Biochemist: How does an antibody grip a surface where exposed hydrophobic side chains lie among lysines and arginines? It has to cover the greasy parts without stranding the charges. Our target is the ubiquitin-like domain of Arabidopsis thaliana DSK2b.

Target: VAVNIRCSNGTKFSVKTSLDSTVESFKELVAQSSDVPANQQRLIYKGRILKDDQTLLSYGLQADHTIHMVRGSAPS

Starting Fv: VH: QVQLVQSGAEVKKPGSSVKVSCRASGGSLDDNLLSWVRQAPGQGLEWMGGIIPAVGYPHYAQKFQGRVTITADASTSTAYMELSSLRSEDTAVYYCARQRDFKPGGRGLISYAFAYWGQGTLVTVSS VL: AIRMTQSPSSVSASVGDRVTITCRASQSISSYLAWYQQKPGKAPKLLIYSASSLQSGVPSRFSGSGSGTDFTLTISSLQPEDFATYYCQQDDDLPYTFGPGTKVDIK

Structure prediction before any mutation:
């Protein structure tokens, strides 16, 4: 399905994914369409930060919905 | 366990601003949404907005867009709600509230219900 | 925004009665519904999350049911401490919205 990404800088793009994918795998797909490496992505959906070990489906994500991306610090 | 402690009651004049604080103790405000919910006298509950403190990413209900600013300081585990251009209809008890704890590694739907509430802050707007 | 309604707006009941409160959403919210109890001068207390899951520490006489647009909170045997106002709330989409409340008075 297509999922829209809105960055805090105003940039917008779409990513095709399975909703059964983990957030970790999804961040790698987002990195392919963005200058933000997966480990610096903070993904927010309906007021919740998406955690790497959960599936997109567990957050109730649906096709054509928007995830907001904020650039964070790389983990140490 | 998380406890939310809010700043004390305030009396304000129309046209001024108020800033209410909400401090978490016994836990962190890191990556869980902390929300502000108000209740006018004799009325129901109204969600104003919220913030994910670890990211500093606020959300606002459209009704309050432009008048409300929600911020957080993760180092002090404190969130703030500032409401500007106060009117008499802004007289209400203002609550901070935080979602249920997130269960690591779980695969079911994530609950977003508010399990933790501050004691409330009465803001009275009168001339 | 998703509009939430509740019925009835108030009810008077006796200790021991079964009380049923309904909540409707203006669009499907799946099972993203919570129920809260609020007593005068106090913050709301979470009773039910995910439409039917009982929050820790809540007595088993409280139960929730429903999915989609129609939801029910049931108090199987009303107790004196259950005098309160009850609110439903959708947590499916921002802005989160609450029902207008149902006041339960004990006769």
């Amino acid at each position: 399905v297509a999922v829209n990404i809105r960055c805090s800088n105003g940039t917008k793009f779409s990513v095709k994914t399975s909703l059964d994918s983990t957030v970790e795998s999804f961040k790698e797909l987002v990195a392919q369409s963005s200058d933000v490496p997966a480990n610096q992505q903070r993904l927010i959906y309906k007021g919740r930060i998406l955690k790497d070990d959960q599936t997109l489906l567990s957050y109730g994500l649906q096709a054509d919905h928007t995830i907001h991306m904020v650039r964070g610090s790389a983990p140490s | 366990q998380v406890q939310l402690v809010q700043s004390g009651a305030e009396v304000k004049k129309p046209g001024s601003s108020v800033k209410v604080s909400c401090r978490a103790s016994g836990g962190s405000l890191d990556d869980n949404l902390l929300s502000w919910v108000r209740q006018a006298p004799g009325q129901g509950l109204e969600w104003m907005g919220g913030i994910i403190p670890a990211v500093g990413y606020p959300h606002y209900a459209q009704k309050f867009q432009g008048r409300v600013t929600i911020t957080a300081d993760a180092s002090t585990s404190t969130a703030y709600m500032e409401l500007s251009s106060l009117r008499s209809e802004d007289t209400a008890v203002y609550y901070c509230a935080r979602q249920r704890d997130f269960k690591p590694g779980g695969r079911g739907l994530i609950s977003y219900a508010f399990a933790y509430w501050g004691q409330g802050t009465l803001v009275t707007v009168s001339s | 925004a998703i509009r939430m309604t509740q019925s009835p707006s108030s009810v008077s009941a006796s200790v021991g009665d079964r009380v049923t409160i309904t909540c409707r959403a203006s669009q499907s919210i799946s099972s993203y519904l919570a129920w809260y109890q609020q007593k005068p001068g106090k913050a709301p207390k979470l009773l039910i999350y995910s439409a039917s899951s009982l929050q820790s520490g809540v007595p088993s006489r409280f139960s929730g049911s429903g999915s989609g647009t129609d939801f029910t909170l049931t108090i199987s045997s009303l107790q004196p401490e259950d005098f309160a106002t009850y609110y439903c709330q959708q947590d499916d989409d921002l802005p989160y919205t609450f029902g207008p409340g149902t006041k339960v008075d004990i006769k």

Structural biologist: All structures and binding outcomes here come from computed models, not measurements. HC and LC mark the binder's heavy and light chains, each numbered sequentially. Each mutant is compared with the parent sequence, the best design so far.

Biochemist: Say we engineer HC L109→E into the binder. Gain, loss, or no real change?

Structural biologist: No real change is predicted, so the parent stays. The CDR-H3 leucine rests against target S58, while glutamate finds no lasting partner. Contacts form elsewhere, including with target K46, G47 and H68, and may compensate.

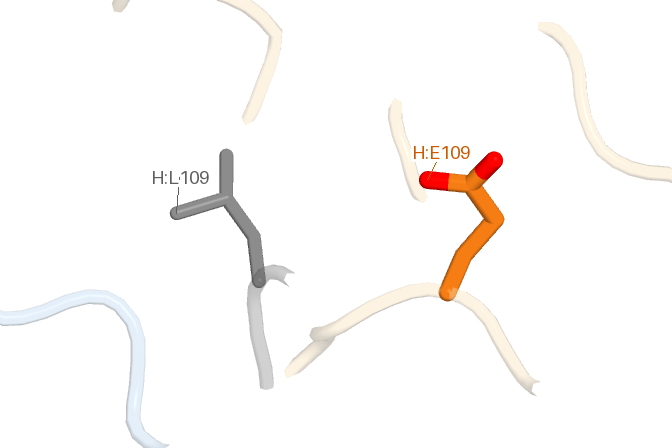
HC L109→E, with the old binder overlaid on the new pose and no target residue near enough to draw; close-ups show old side chains in gray, new in orange and target residues in blue. Only one of the repeated predictions is pictured each time, with dashes for its possible hydrogen bonds; the text goes by what most predictions agree on, which may be fewer bonds.

Biochemist: Choose one label for HC Y57→S: beneficial, detrimental, or neutral.

Structural biologist: Strongly detrimental in the prediction, and we drop it. This CDR-H2 tyrosine covers target strand residues I44, H68 and V70 and hydrogen-bonds to H68. With serine, the complex cannot be modelled reliably, plausibly because so small a side chain leaves that patch uncovered.

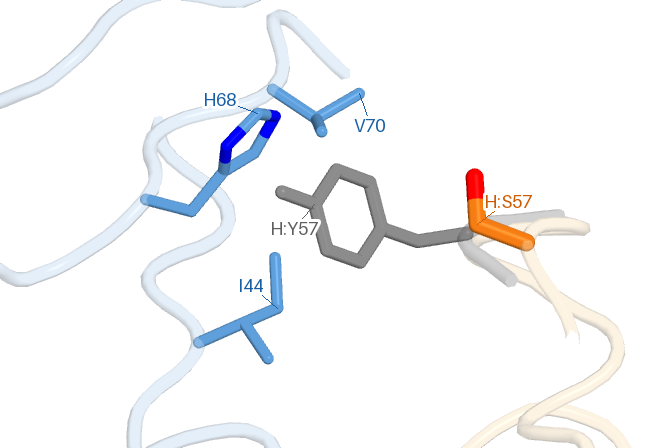
HC Y57→S with target I44, H68 and V70.

Biochemist: Would you expect HC L33→M to help the binder engage?

Structural biologist: Yes, it should help, and it becomes the parent sequence. Both side chains lie against target G47 from CDR-H1, while HC I52 loses contact with target R48. Flexible methionine may fit the glycine's exposed backbone better, though the contacts don't establish that.

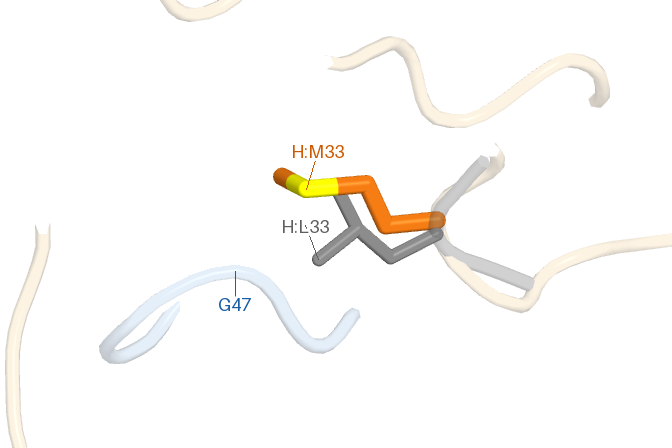
HC L33→M with target G47.

Biochemist: Say we introduce HC D30→N/LC Y32→F. Gain, loss, or no change?

Structural biologist: A predicted gain, and both carry forward. HC 30 makes no stable contact either way. The LC ring only grazes the target, at Y59 and G60 before and K46, G60 and Q62 after. HC Y112 picks up target Y45, but HC D31 loses its salt bridge to target K51, and LC Y96 its hydrogen bond to target K46. That leaves the gain unexplained, and neither mutation can claim it alone.

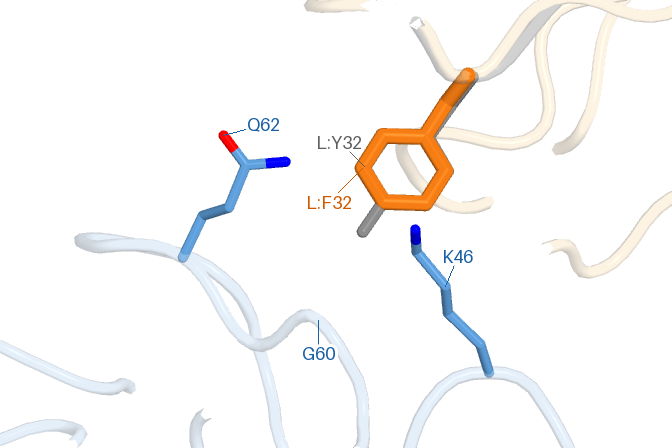
LC Y32→F with target K46, G60 and Q62, the old binder overlaid on the new pose.

Biochemist: Which label fits HC A54→E: beneficial, detrimental, or neutral?

Structural biologist: Beneficial, by prediction, giving a new parent. The CDR-H2 alanine hardly reaches target R42 and I49, whereas glutamate forms a salt bridge with R42. Either its length or its charge could be responsible.

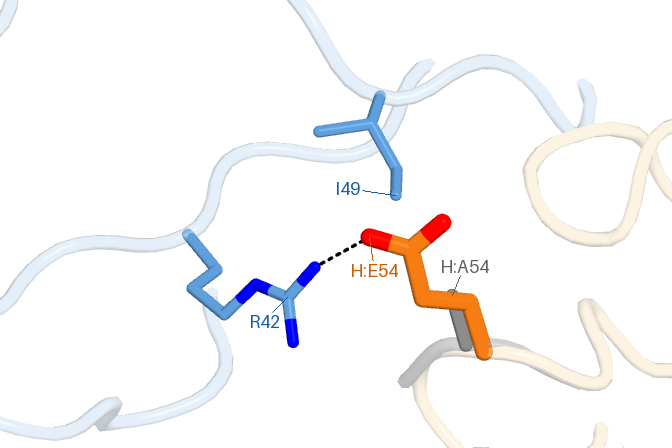
HC A54→E with target R42 and I49.

Biochemist: Would you expect HC I52→V/LC Y96→W to help?

Structural biologist: Yes, it should, and the parent takes both. Valine keeps isoleucine's contacts with target I44, G47 and I49. In CDR-L3, tryptophan presses against target K46, which tyrosine only brushed; a broad ring suits lysine's hydrocarbon stem. HC D31 regains target K51 and bonds backbone to backbone with I49, while HC Y112 leaves target R48. The mutations' contributions can't be separated.

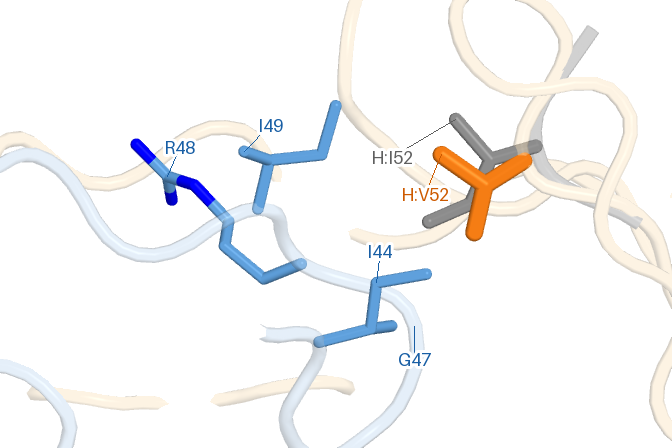
HC I52→V with target I44, G47, R48 and I49.

Biochemist: Say we make HC L34→M. Does binding rise, fall, or hold?

Structural biologist: It is predicted to hold, and we keep leucine. Neither side chain at this CDR-H1 position has a persistent target contact.

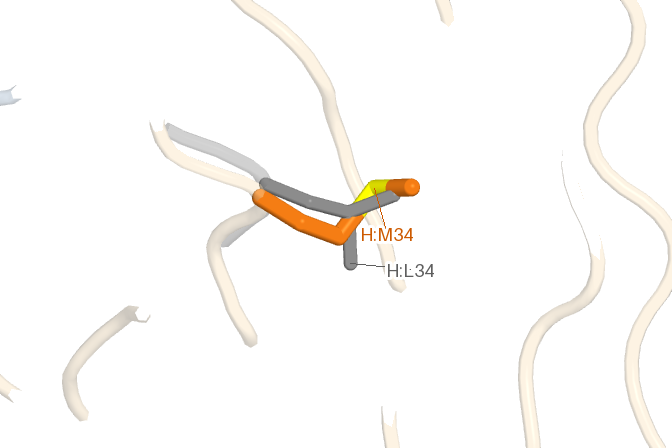
HC L34→M, with no target residue near enough to draw.

Biochemist: Choose a label for HC R100→E.

Structural biologist: Detrimental in the model, so the parent stands. The CDR-H3 arginine has no stable target contact. The glutamate's backbone hydrogen-bonds to target R48, and HC S111 and Y112 also engage it, but the parent's salt bridge from HC D101 to R48 disappears. HC V55 also trades target I49 and V70 for R42. Reversing the charge may reorganize the loop unfavorably.

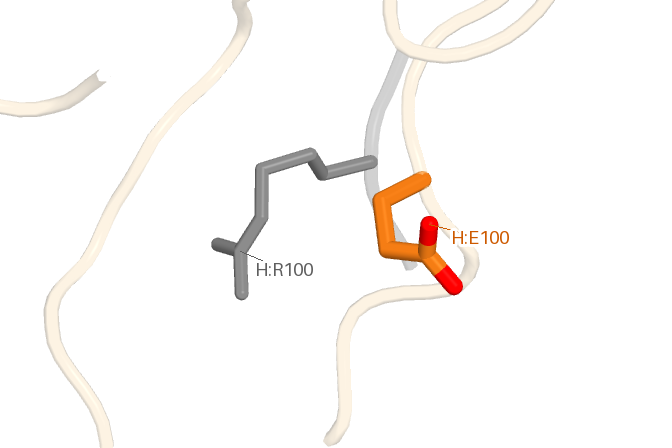
HC R100→E, with no target residue near enough to draw.

Biochemist: Should HC D31→W/Y57→Q help engagement?

Structural biologist: No, it should hinder it severely, and we discard it. In the parent, D31 holds target I49 and K51, and Y57 covers target S8, I44, H68 and V70. The mutant has no trustworthy pose. Losing the ring again is a plausible cause, but replacing a salt-bridging aspartate with bulky tryptophan could also hurt.

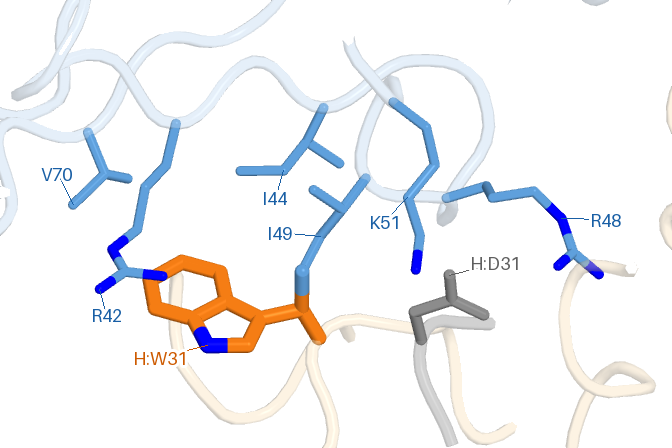
HC D31→W with target R42, I44, R48, I49, K51 and V70.

Biochemist: Say we engineer HC Y57→F. Gain, loss, or no real change?

Structural biologist: No real change is predicted, and tyrosine stays. Phenylalanine covers the same target residues without the hydrogen bond to H68. Alongside the serine result, this suggests that the ring matters and the hydroxyl is dispensable.

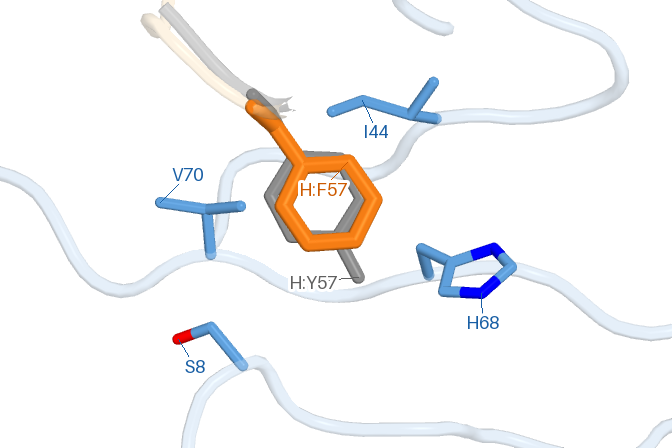
HC Y57→F with target S8, I44, H68 and V70.

Biochemist: Is HC R100→E/R107→P beneficial, detrimental, or neutral?

Structural biologist: Predicted detrimental, so neither is kept. Position 107 stays clear of the target. E100 again bonds through its backbone to target R48, and HC D101, F102 and P104 lose their hold on that arginine, despite new contacts from HC S111 and Y112. The resemblance to R100→E alone points toward the glutamate.

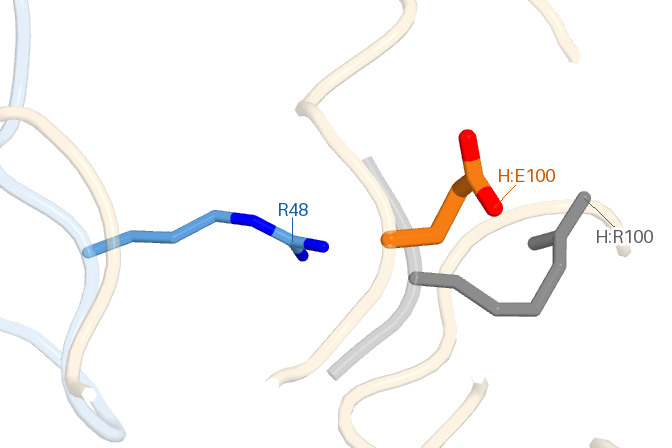
HC R100→E with target R48.

Biochemist: Would you expect HC F102→L/I110→R to help?

Structural biologist: No, the predicted loss is large, and the parent remains. F102 lies against target Y59 and bonds through its backbone to R48; leucine only packs against R48. Arginine keeps I110's contacts with target S58, Y59 and G60, adding a hydrogen bond to the S58 backbone. HC D101 and P104 again release target R48 as other loop residues move in. The missing ring, the added charge, or both could be responsible.

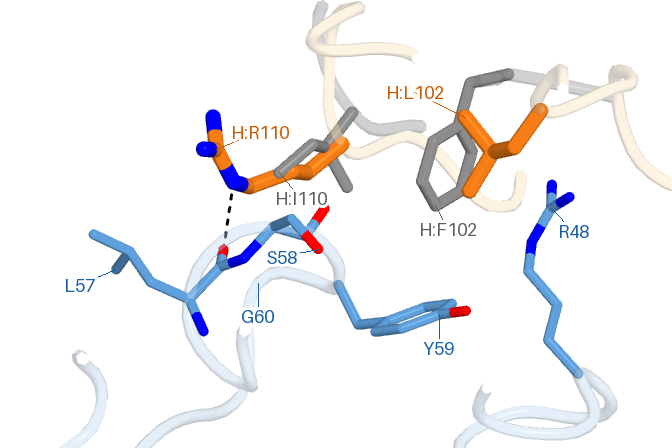
HC F102→L/I110→R with target R48, L57, S58, Y59 and G60.

Biochemist: Say we introduce LC S30→Y/D92→E. Gain, loss, or no change?

Structural biologist: Essentially no predicted change, so we keep the parent. Tyrosine leans on target Q62, which serine only skims. The longer glutamate moves a hydrogen bond from target Q62 to H65, preserving its backbone bond to K46. HC Y112 gains target R48 while HC I110 loses S58, so the exchanges may balance.

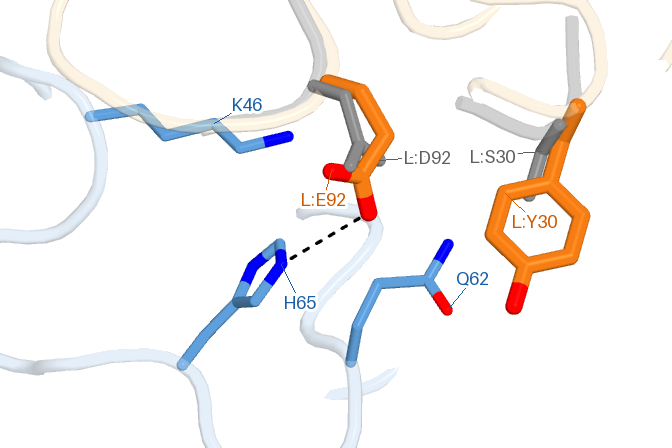
LC S30→Y/D92→E with target K46, Q62 and H65.

Biochemist: Choose a label for HC R107→P alone.

Structural biologist: Neutral in the prediction, and not adopted. Neither residue settles against the target. This supports R100→E as the source of their combined loss.

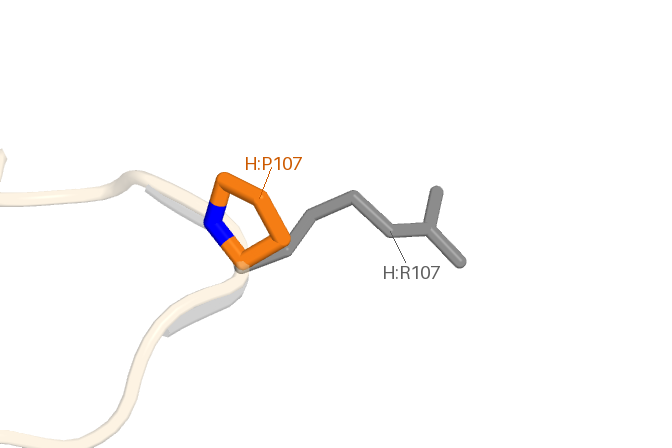
HC R107→P, with no target residue near enough to draw.

Biochemist: Should HC E54→Q help engagement?

Structural biologist: No, predicted engagement seems unaffected, and glutamate stays. Glutamine gives up the salt bridge to target R42 but still packs against I49, and LC S30 gains a hydrogen bond to target Q62. The advantage over alanine may therefore owe more to length than to charge.

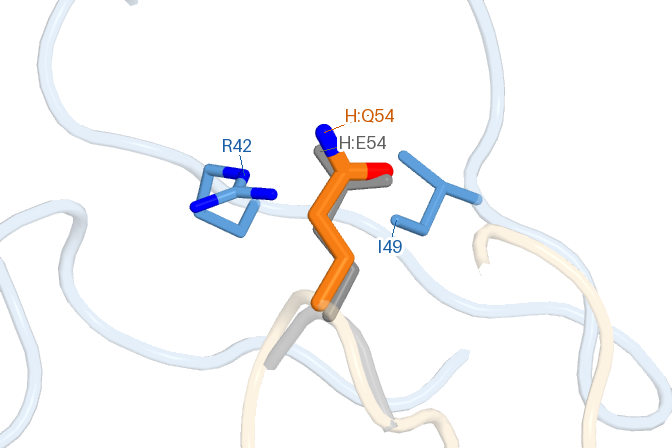
HC E54→Q with target R42 and I49.

Biochemist: Say we make HC I110→V. Gain, loss, or no real change?

Structural biologist: No real change is predicted, leaving the parent in place. The shorter valine keeps target Y59 but loses S58 and G60, so those contacts appear expendable.

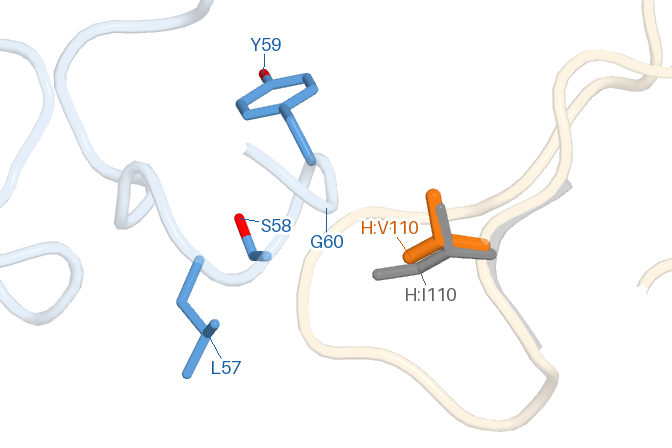
HC I110→V with target L57, S58, Y59 and G60.

Biochemist: Which design comes out best overall?

Structural biologist: The one carrying HC D30→N/L33→M/I52→V/A54→E and LC Y32→F/Y96→W. It is predicted to bind far better than the start, with a confidently modelled interface.

Final Fv: VH: QVQLVQSGAEVKKPGSSVKVSCRASGGSLNDNMLSWVRQAPGQGLEWMGGIVPEVGYPHYAQKFQGRVTITADASTSTAYMELSSLRSEDTAVYYCARQRDFKPGGRGLISYAFAYWGQGTLVTVSS VL: AIRMTQSPSSVSASVGDRVTITCRASQSISSFLAWYQQKPGKAPKLLIYSASSLQSGVPSRFSGSGSGTDFTLTISSLQPEDFATYYCQQDDDLPWTFGPGTKVDIK

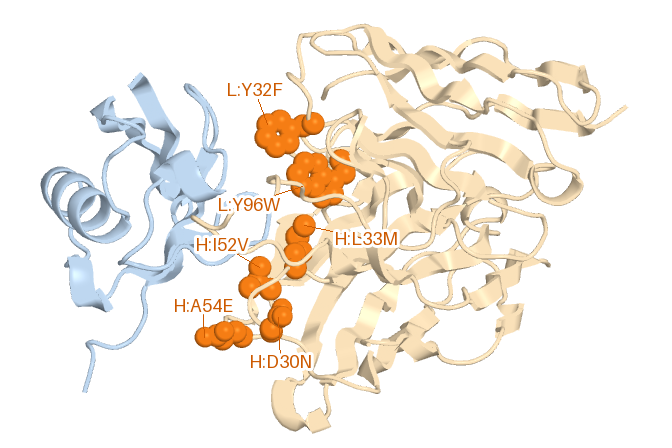
The final complex, with the target pale blue, the binder pale orange and side chains that differ from the start as orange spheres.

Biochemist: So what does this target want from a binder?

Structural biologist: The predictions favor an aromatic ring at HC 57 over target I44, H68 and V70, flanked by aliphatic residues at HC 52 and 55. They favor methionine at HC 33 against target G47, and a long polar side chain at HC 54 beside target R42 and I49, charged or not.

In the best model, HC D31 and D101 pair with target K51 and R48, HC F102 and I110 cover target Y59, and LC W96 lies along target K46, though the individual worth of these contacts is less certain. HC 34, 107 and 109 tolerate the replacements tried.

The predictions argue against removing the HC 57 ring, making HC 100 acidic, or combining HC F102→L/I110→R. Every mutant that breaks the salt bridge between HC D101 and target R48 fares worse, so preserving that CDR-H3 arrangement looks more useful than adding acid to face a basic surface.